Mutating a minibinder against a KfrB domain

The binder covers a short exposed strand of its target, a KfrB domain-containing protein from Burkholderiales, along with the adjoining loops, an arginine-rich patch and a largely hydrophobic helical surface. The binder has 73 residues. Its third strand and N-terminal loop pair with the target's backbone, while its helix lies across the hydrophobic surface. All structures and effects on binding described here are computed, not measured.

Target sequence: MGIAPELFERLAQERPRLSDKSLAAARLVMVDGVRPGDAATRVGILPAQVSRTTRALYEAEAELRETGRLASISTDLVERNLDASYTLAVSQLRSQMGDDVVVSTAEANRTYSGSVKVRTDLHLVQDVGRGKVVVHELAKLDRVPQLGQSLDIAYSNDMRRPAQVSILGINQKRGGVSR

Starting binder sequence: MKEIDLLDLGKDVEGVLTITAKSGERYRLTFRAESDPSPEVALDAYRAILRVEADGDEVENIEAFIEPIRRRR

Modelled complex:
Amino acid sequence: MGIAPELFERLAQERPRLSDKSLAAARLVMVDGVRPGDAATRVGILPAQVSRTTRALYEAEAELRETGRLASISTDLVERNLDASYTLAVSQLRSQMGDDVVVSTAEANRTYSGSVKVRTDLHLVQDVGRGKVVVHELAKLDRVPQLGQSLDIAYSNDMRRPAQVSILGINQKRGGVSR
Amino acid sequence: MKEIDLLDLGKDVEGVLTITAKSGERYRLTFRAESDPSPEVALDAYRAILRVEADGDEVENIEAFIEPIRRRR
């Protein structure tokens, strides 16, 4: 399996003096997995030129990675970041409202009304009244509200679709849960 | 290969995040991170991850092409 076409195009930008024929042959090799000799023949250049071109592009990749201009993002840390943000959000809420507050997460087909009490990097805690709060994932909202705003947050039957956030007027505060 | 945290792209950088799903589908997000870290950049990436999963797919890798923001006085 070859490298991603997007990566190839980025590497080519690092070596702008390579000819169009050299790049076409290198793409056949590096992206499409064509044998270097066959790529050379198909494009009409020498196999040595294909070899020099692919080497130059792999060297460009190594340079980008060494200098931090190309980096892989840890997918394992995505889940850990969500967990840490949730834990922080609940901890901050309990510091403000005490340990007796009931903490829940959002459910499908619900509309939540109330003010923002806590915001972390990835979560929002909304006071929905009667000693209850709801923790929302910010990535699941169609907009990012500010701390202290009064909101309606409406979830559809598909929690993977963005929830609709409606920001209420200044000094209007309502708490509650509805369908 | 050394991996970095999505919330630790650095400050005063811009670039492109490429999210590749196991199906071969690719999603590109441009970003600009003037503060360290920028939660808006991370949120856009998390939204893209959610979309991959909503389509019944799975994220295979995420790569960032990172450049310093060039500032003028």
């Amino acid at each position: 399996m070859g490298i991603a076409p997007e990566l190839f195009e980025r590497l080519a930008q690092e070596r702008p003096r390579l000819s169009d024929k050299s790049l076409a042959a290198a793409r056949l090799v590096m992206v499409d997995g064509v044998r270097p000799g066959d790529a050379a023949t198909r494009v009409g250049i020498l196999p040595a030129q294909v070899s020099r071109t692919t080497r130059a592009l792999y060297e460009a990749e190594a340079e980008l990675r060494e200098t931090g201009r190309l980096a892989s993002i840890s997918t394992d840390l995505v889940e850990r970041n969500l967990d840490a943000s949730y834990t922080l959000a609940v901890s901050q809420l309990r510091s403000q409202m005490g340990d007796d507050v009931v903490v829940s997460t959002a459910e499908a087909n619900r509309t939540y009304s109330g003010s923002v009490k806590v915001r972390t990097d990835l979560h929002l805690v909304q006071d929905v009244g009667r000693g209850k709060v709801v923790v929302h994932e910010l990535a699941k909202l169609d907009r990012v509200p500010q701390l202290g705003q009064s909101l309606d947050i409406a979830y559809s039957n598909d929690m993977r679709r963005p929830a609709q956030v409606s920001i209420l007027g200044i000094n209007q505060k309502r708490g509650g849960v509805s369908r | 290969m050394k991996e970095i945290d999505l919330l630790d792209l650095g400050k005063d950088v811009e670039g492109v995040l490429t999210i590749t799903a196991k199906s071969g589908e690719r999603y590109r997000l441009t970003f600009r991170a003037e503060s360290d870290p920028s939660p808006e950049v991370a949120l856009d990436a998390y939204r893209a991850i959610l979309r991959v999963e909503a389509d019944g797919d799975e994220v295979e890798n995420i790569e960032a092409f990172i450049e310093p923001i060039r500032r003028r006085r």

Each candidate mutates the best design so far. Residues belong to the binder unless identified as the target's.

1. Tyr46Phe, Ile62Trp and Ala64Phe alter a helix residue that hydrogen-bonds to the backbone of target Val78 and strand residues resting against target Ile73. The combination is predicted to destabilize the complex severely. No reliable pose emerges, so the missing hydroxyl and crowding along the strand are only possible explanations.

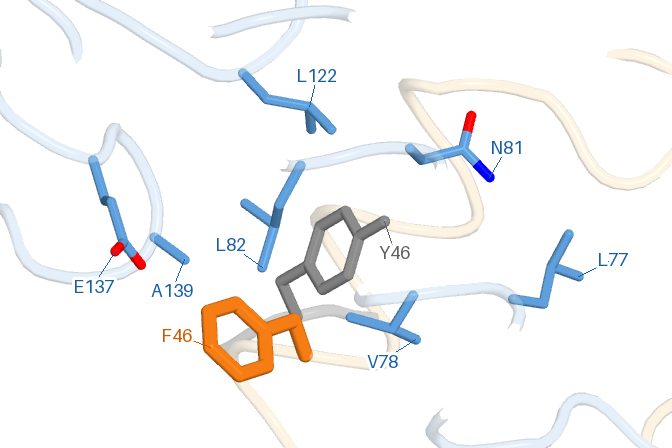
Tyr46Phe near target Val78, Leu82 and Leu122, with the old side chain gray, the new one orange and target residues blue. Each close-up shows one of several predicted models, with close polar atoms joined by dashes; the text goes by what most predictions agree on, which may be fewer bonds.

2. Lys2Leu and Glu53Gln change residues that only graze the target, while Glu67Lys reverses a charge paired with target Arg10 and Arg69. Predicted binding is essentially unchanged, and the starting design stays. None of the new residues holds a contact, suggesting that these salt bridges are dispensable here.

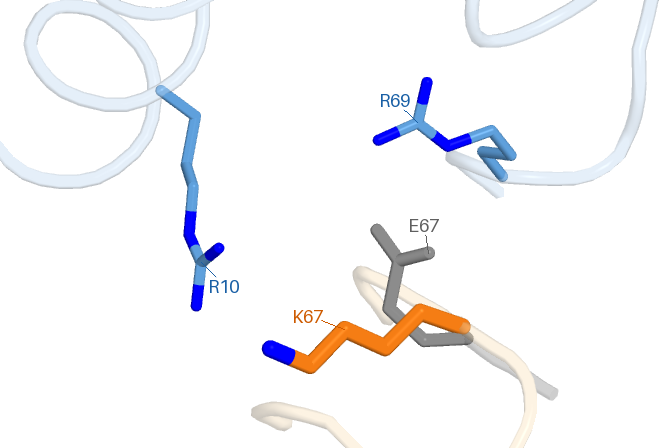
Glu67Lys beside target Arg10 and Arg69.

3. Glu3Val, Arg26His and Ile62Arg replace, respectively, a loop residue against target Ser72 and Ser74, a salt-bridge partner of target Glu6 and a strand residue against target Ile73. This candidate is predicted to impair binding. Arg62 keeps the backbone pairing and reaches target Thr75, but His26 disengages, the binder shifts and Ile4 loses contacts along the target strand. That loosening may outweigh the new hydrogen bonds.

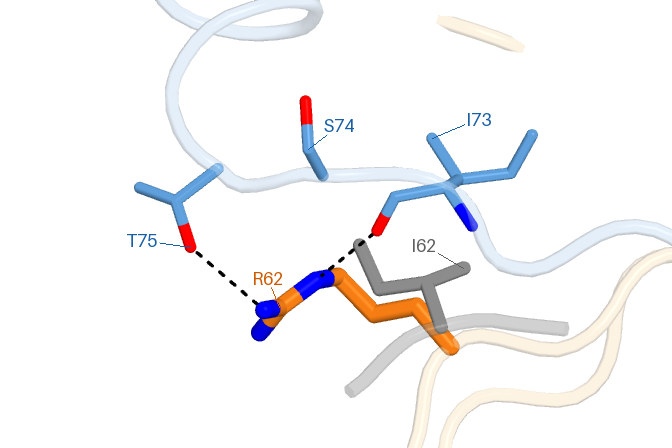
Ile62Arg with target Ile73, Ser74 and Thr75.

4. Asp5Thr changes a loop residue hydrogen-bonded to target Asn81, and Pro39Leu and Ala54Lys change helix residues touching target Asp121 and Arg160. The modelled complex is about as stable as before, so none is kept. All three retain their packing partners, and the hydrogen bond that Thr5 loses appears to matter little.

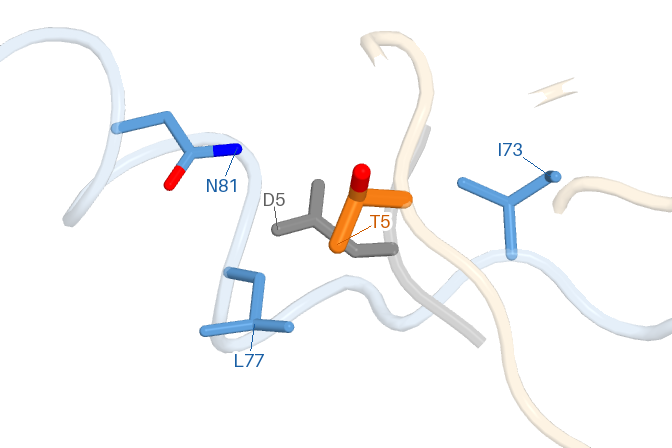
Asp5Thr near target Leu77 and Asn81.

5. Ile49Glu, Glu63Leu and Ile66Asn affect the helix's contact with target Val78, a salt bridge to target Arg65 and strand pairing with target Arg69. A large loss of binding is predicted. The binder cannot be placed with confidence, though a charge facing hydrophobic surface and the removal of the salt bridge are both plausible costs.

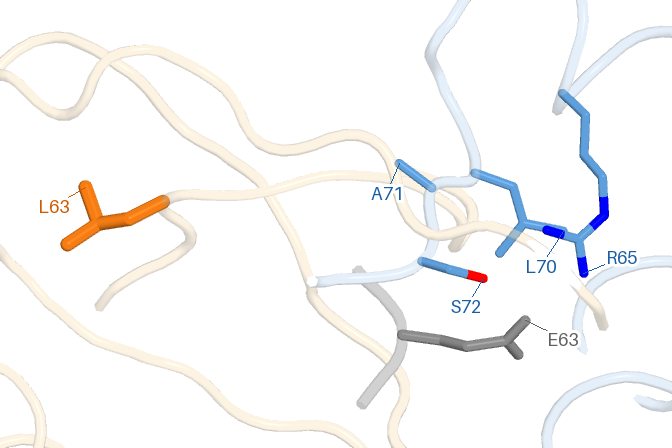
Glu63Leu laid onto the earlier design's pose, near target Arg65 and Leu70.

6. In the helix, Pro39Ala alters a contact with target Asp121, and Leu50Phe alters packing against target Ala139 and Lys140. Glu67Asp shortens the acid paired with target Arg10 and Arg69. Together they are predicted to stabilize the complex, and all three are carried forward. Phe50 lies against target Lys140, Ala39 makes only glancing contact, and Asp67 keeps its salt bridges without sitting close to target Glu14. Reduced repulsion or aromatic packing could be responsible.

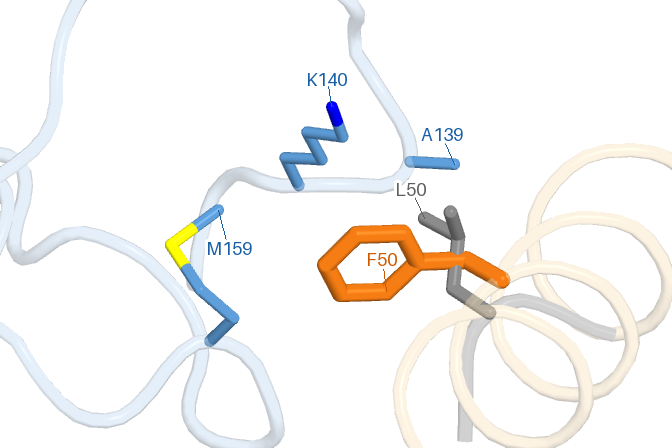
Leu50Phe beside target Ala139, Lys140 and Met159.

7. Leu43Val and Tyr46Ala shrink helix residues that cover target Leu138, Ala139, Val78, Leu82 and Leu122, while Phe65Met replaces a ring against target Leu7, Arg10 and Leu70. These mutations are predicted to impair binding greatly. Met65 still reaches the target, but Val43 and Ala46 make no lasting contact, probably leaving the hydrophobic surface poorly covered.

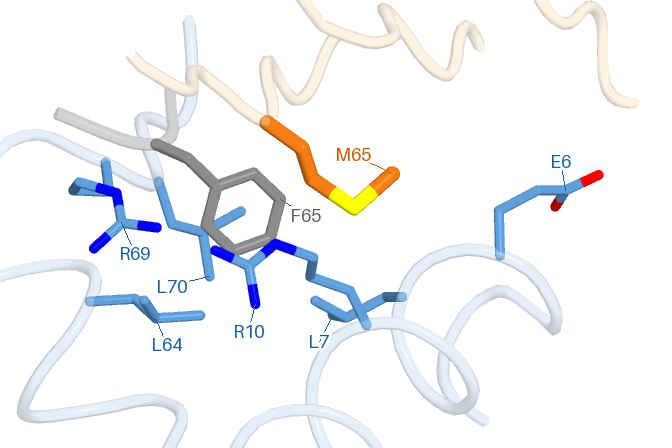
Phe65Met among target Glu6, Leu7, Arg10 and Leu70.

8. Glu3Asp shortens the loop residue on target Ser72 and Ser74, Glu63Met neutralizes the partner of target Arg65, and Ile66Tyr enlarges the residue paired with target Arg69. The prediction is a strongly destabilized complex. Met63 finds target Leu7 and Leu70, and Tyr66 finds target Gly68, but the pose shifts and Asp3 and Ile4 lose contacts. The new packing apparently cannot replace the salt bridge and the loop's grip.

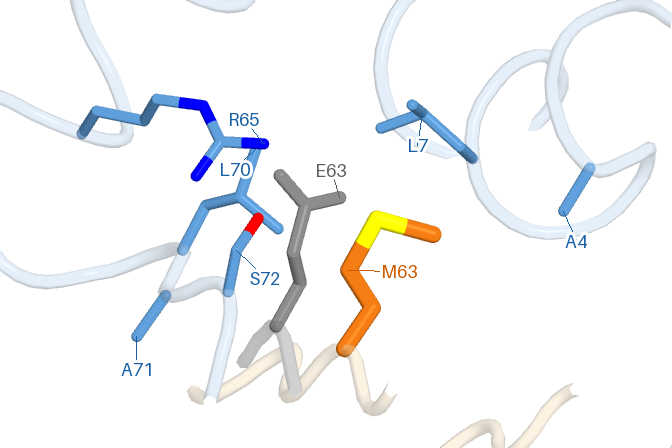
Glu63Met with target Leu7, Arg65 and Leu70.

9. Met1Leu and Ala45Val change residues that currently have no persistent target contact, and Phe65Ile replaces the ring on target Leu7, Arg10 and Leu70. This set is predicted to improve binding and joins the best design so far. Leu1 meets target Arg65, Ile65 retains target Leu7 and Arg10, and Val45 stays off the interface. Elsewhere, Val16 and Pro68 gain contacts while Leu17 and Ile49 lose theirs, so the benefit may reflect a general settling of the binder.

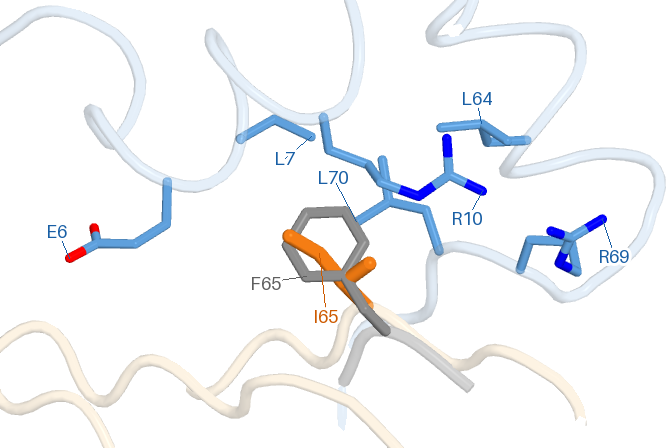
Phe65Ile near target Leu7, Arg10 and Leu70.

10. Thr18Ile changes a strand residue that brushes target Ala4, Val41Phe a helix residue without a regular partner, and Arg47Gln one against target Ala139. Computed binding hardly moves, and the mutations are left behind. Ile18 and Phe41 now pack against target Ala4 and Ile73, and Gln47 keeps the old contact. Rearrangement around Glu3 and Ile4 may offset the gains.

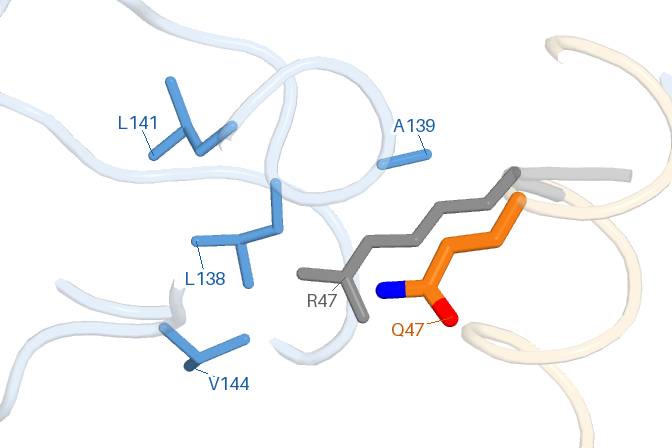
Arg47Gln beside target Leu138, Ala139 and Leu141.

11. Glu3Leu, Arg26Tyr and Asp67Trp remove charges that face, respectively, target Ser72 and Ser74, the target's N-terminus, and target Arg10 and Arg69. They are predicted to destabilize the complex. Trp67 touches target Arg10 but cannot form salt bridges, Tyr26 loses contact and Leu3 only skims the surface. Ile4 again slips from the target strand, which may contribute.

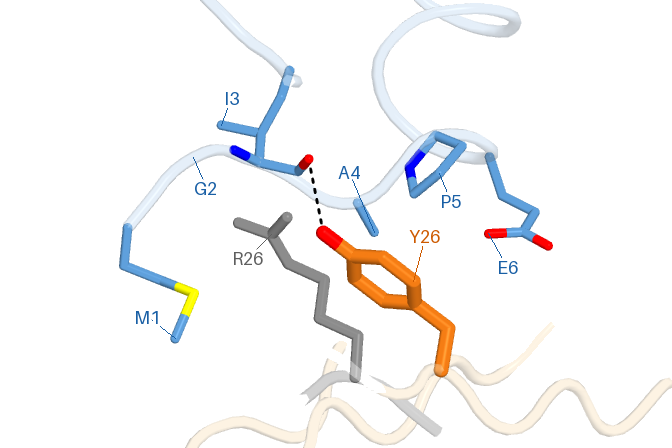
Arg26Tyr with target residues Met1 through Glu6.

12. Leu1Gln alters the contact with target Arg65, Tyr46Leu the hydrogen bond to target Val78, and Ile62Thr the packing against target Ile73 and Thr75. Binding is predicted to be impaired. Gln1 lets go, Leu46 stays on the hydrophobic surface but misses target Val78, and Thr62 no longer reaches target Thr75. These losses probably add up.

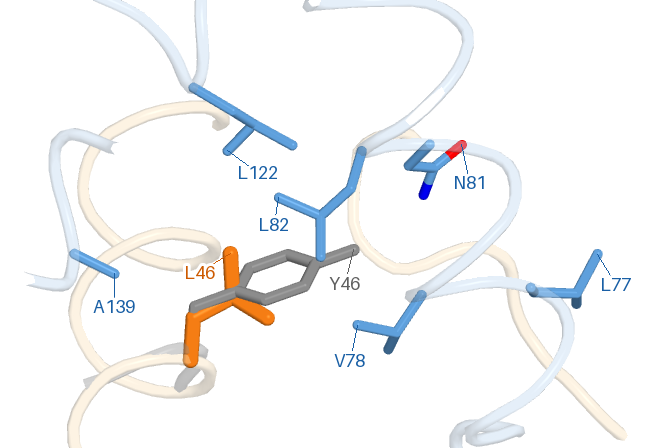
Tyr46Leu near target Val78, Leu82, Leu122 and Ala139.

13. Ile62Thr and Ala64Thr change strand residues paired with target Ile73 and Ala71, while Asp67Glu restores the longer acid at target Arg10 and Arg69. The candidate is predicted to destabilize the complex sharply. Thr62 trades its backbone pairing for other hydrogen bonds, whereas Thr64 stays paired and Glu67 keeps the salt bridges. The contacts do not explain so large an effect.

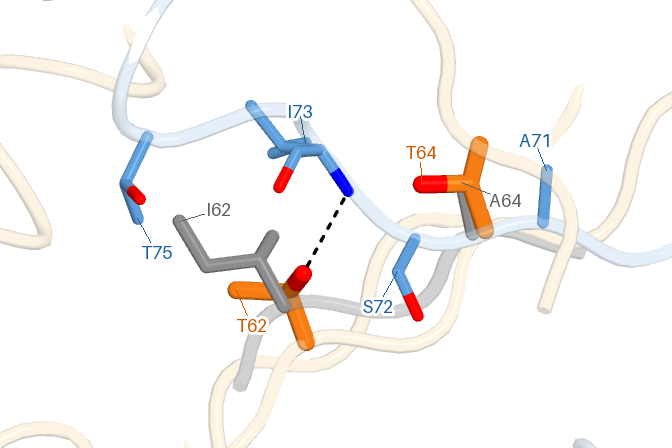
Ile62Thr and Ala64Thr along target Ala71, Ser72, Ile73 and Thr75.

14. Leu6Val and Leu9Pro change loop residues that touch target Val78 and graze target Ile73, and Tyr46Val removes the ring bonded to target Val78. Predicted binding is heavily impaired. Val46 reaches target Leu82, Leu122 and Ala139, but neither new loop residue holds a contact and Ile4 loses its backbone pairing. Proline may distort the loop, compounding the loss of the tyrosine.

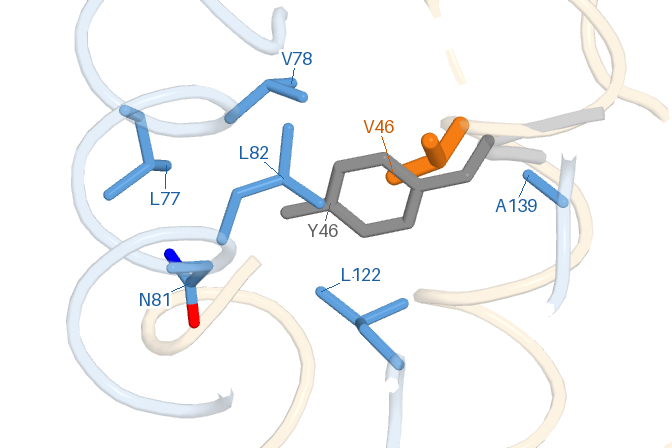
Tyr46Val among target Val78, Leu82, Leu122 and Ala139.

15. Tyr46Phe deletes the hydroxyl bonded to target Val78, Glu63Val removes the acid facing target Arg65, and Ala64Tyr enlarges the residue paired with target Ala71. Together they are predicted to destabilize the complex greatly. Phe46 preserves the ring's packing without the hydrogen bond, Val63 touches target Ser72, and Tyr64 covers target Ala71 and Ile73 as Glu3 and Ile4 lose contacts. Lost polar interactions and displacement of the loop are both plausible causes.

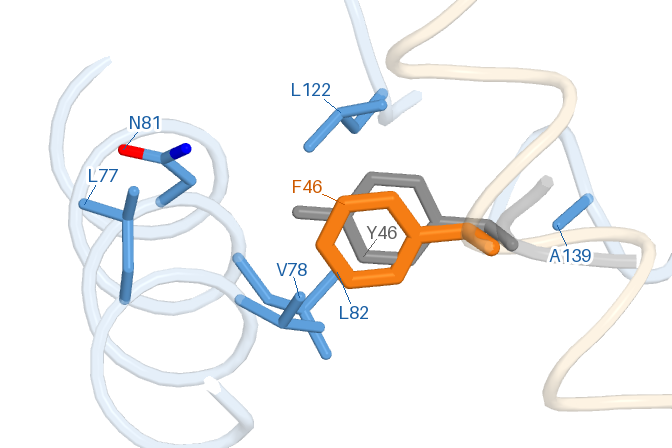
Tyr46Phe beside target Val78, Asn81, Leu82 and Leu122.

The best design overall is candidate 9, which carries Met1Leu, Pro39Ala, Ala45Val, Leu50Phe, Phe65Ile and Glu67Asp. It is predicted to bind better than the starting design, with a confidently modelled interface.

Final binder sequence: LKEIDLLDLGKDVEGVLTITAKSGERYRLTFRAESDPSAEVALDVYRAIFRVEADGDEVENIEAIIDPIRRRR

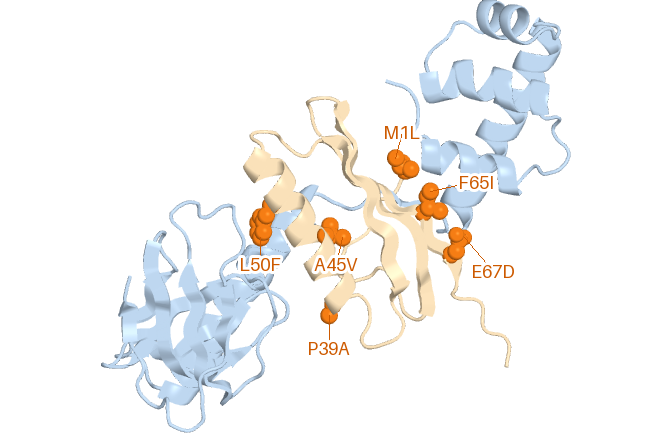
The final complex, with the target pale blue, the binder pale orange and side chains that differ from the start as orange spheres.

Because mutations always come in groups, preferences at single positions are inferences. The predictions favor a binder that pairs with the target's backbone from Arg69 to Ser74, using Ile4 in the loop and Ile62, Ala64 and Ile66 in the strand. They favor a branched hydrophobic residue at 62, a small one at 64, glutamate at 63 for target Arg65, and tyrosine at 46, which both covers hydrophobic surface and hydrogen-bonds to target Val78. Every candidate that changes one of these four positions is predicted to impair binding.

Around that core, the favored combination includes Leu1, Phe50, Ile65 and Asp67, although the charge at 67 appears optional and positions 5, 39, 47 and 54 tolerate substitution. The predictions argue against crowding the paired strand, shrinking the helix's central side chains, or gaining peripheral contacts at the cost of the N-terminal loop's backbone pairing.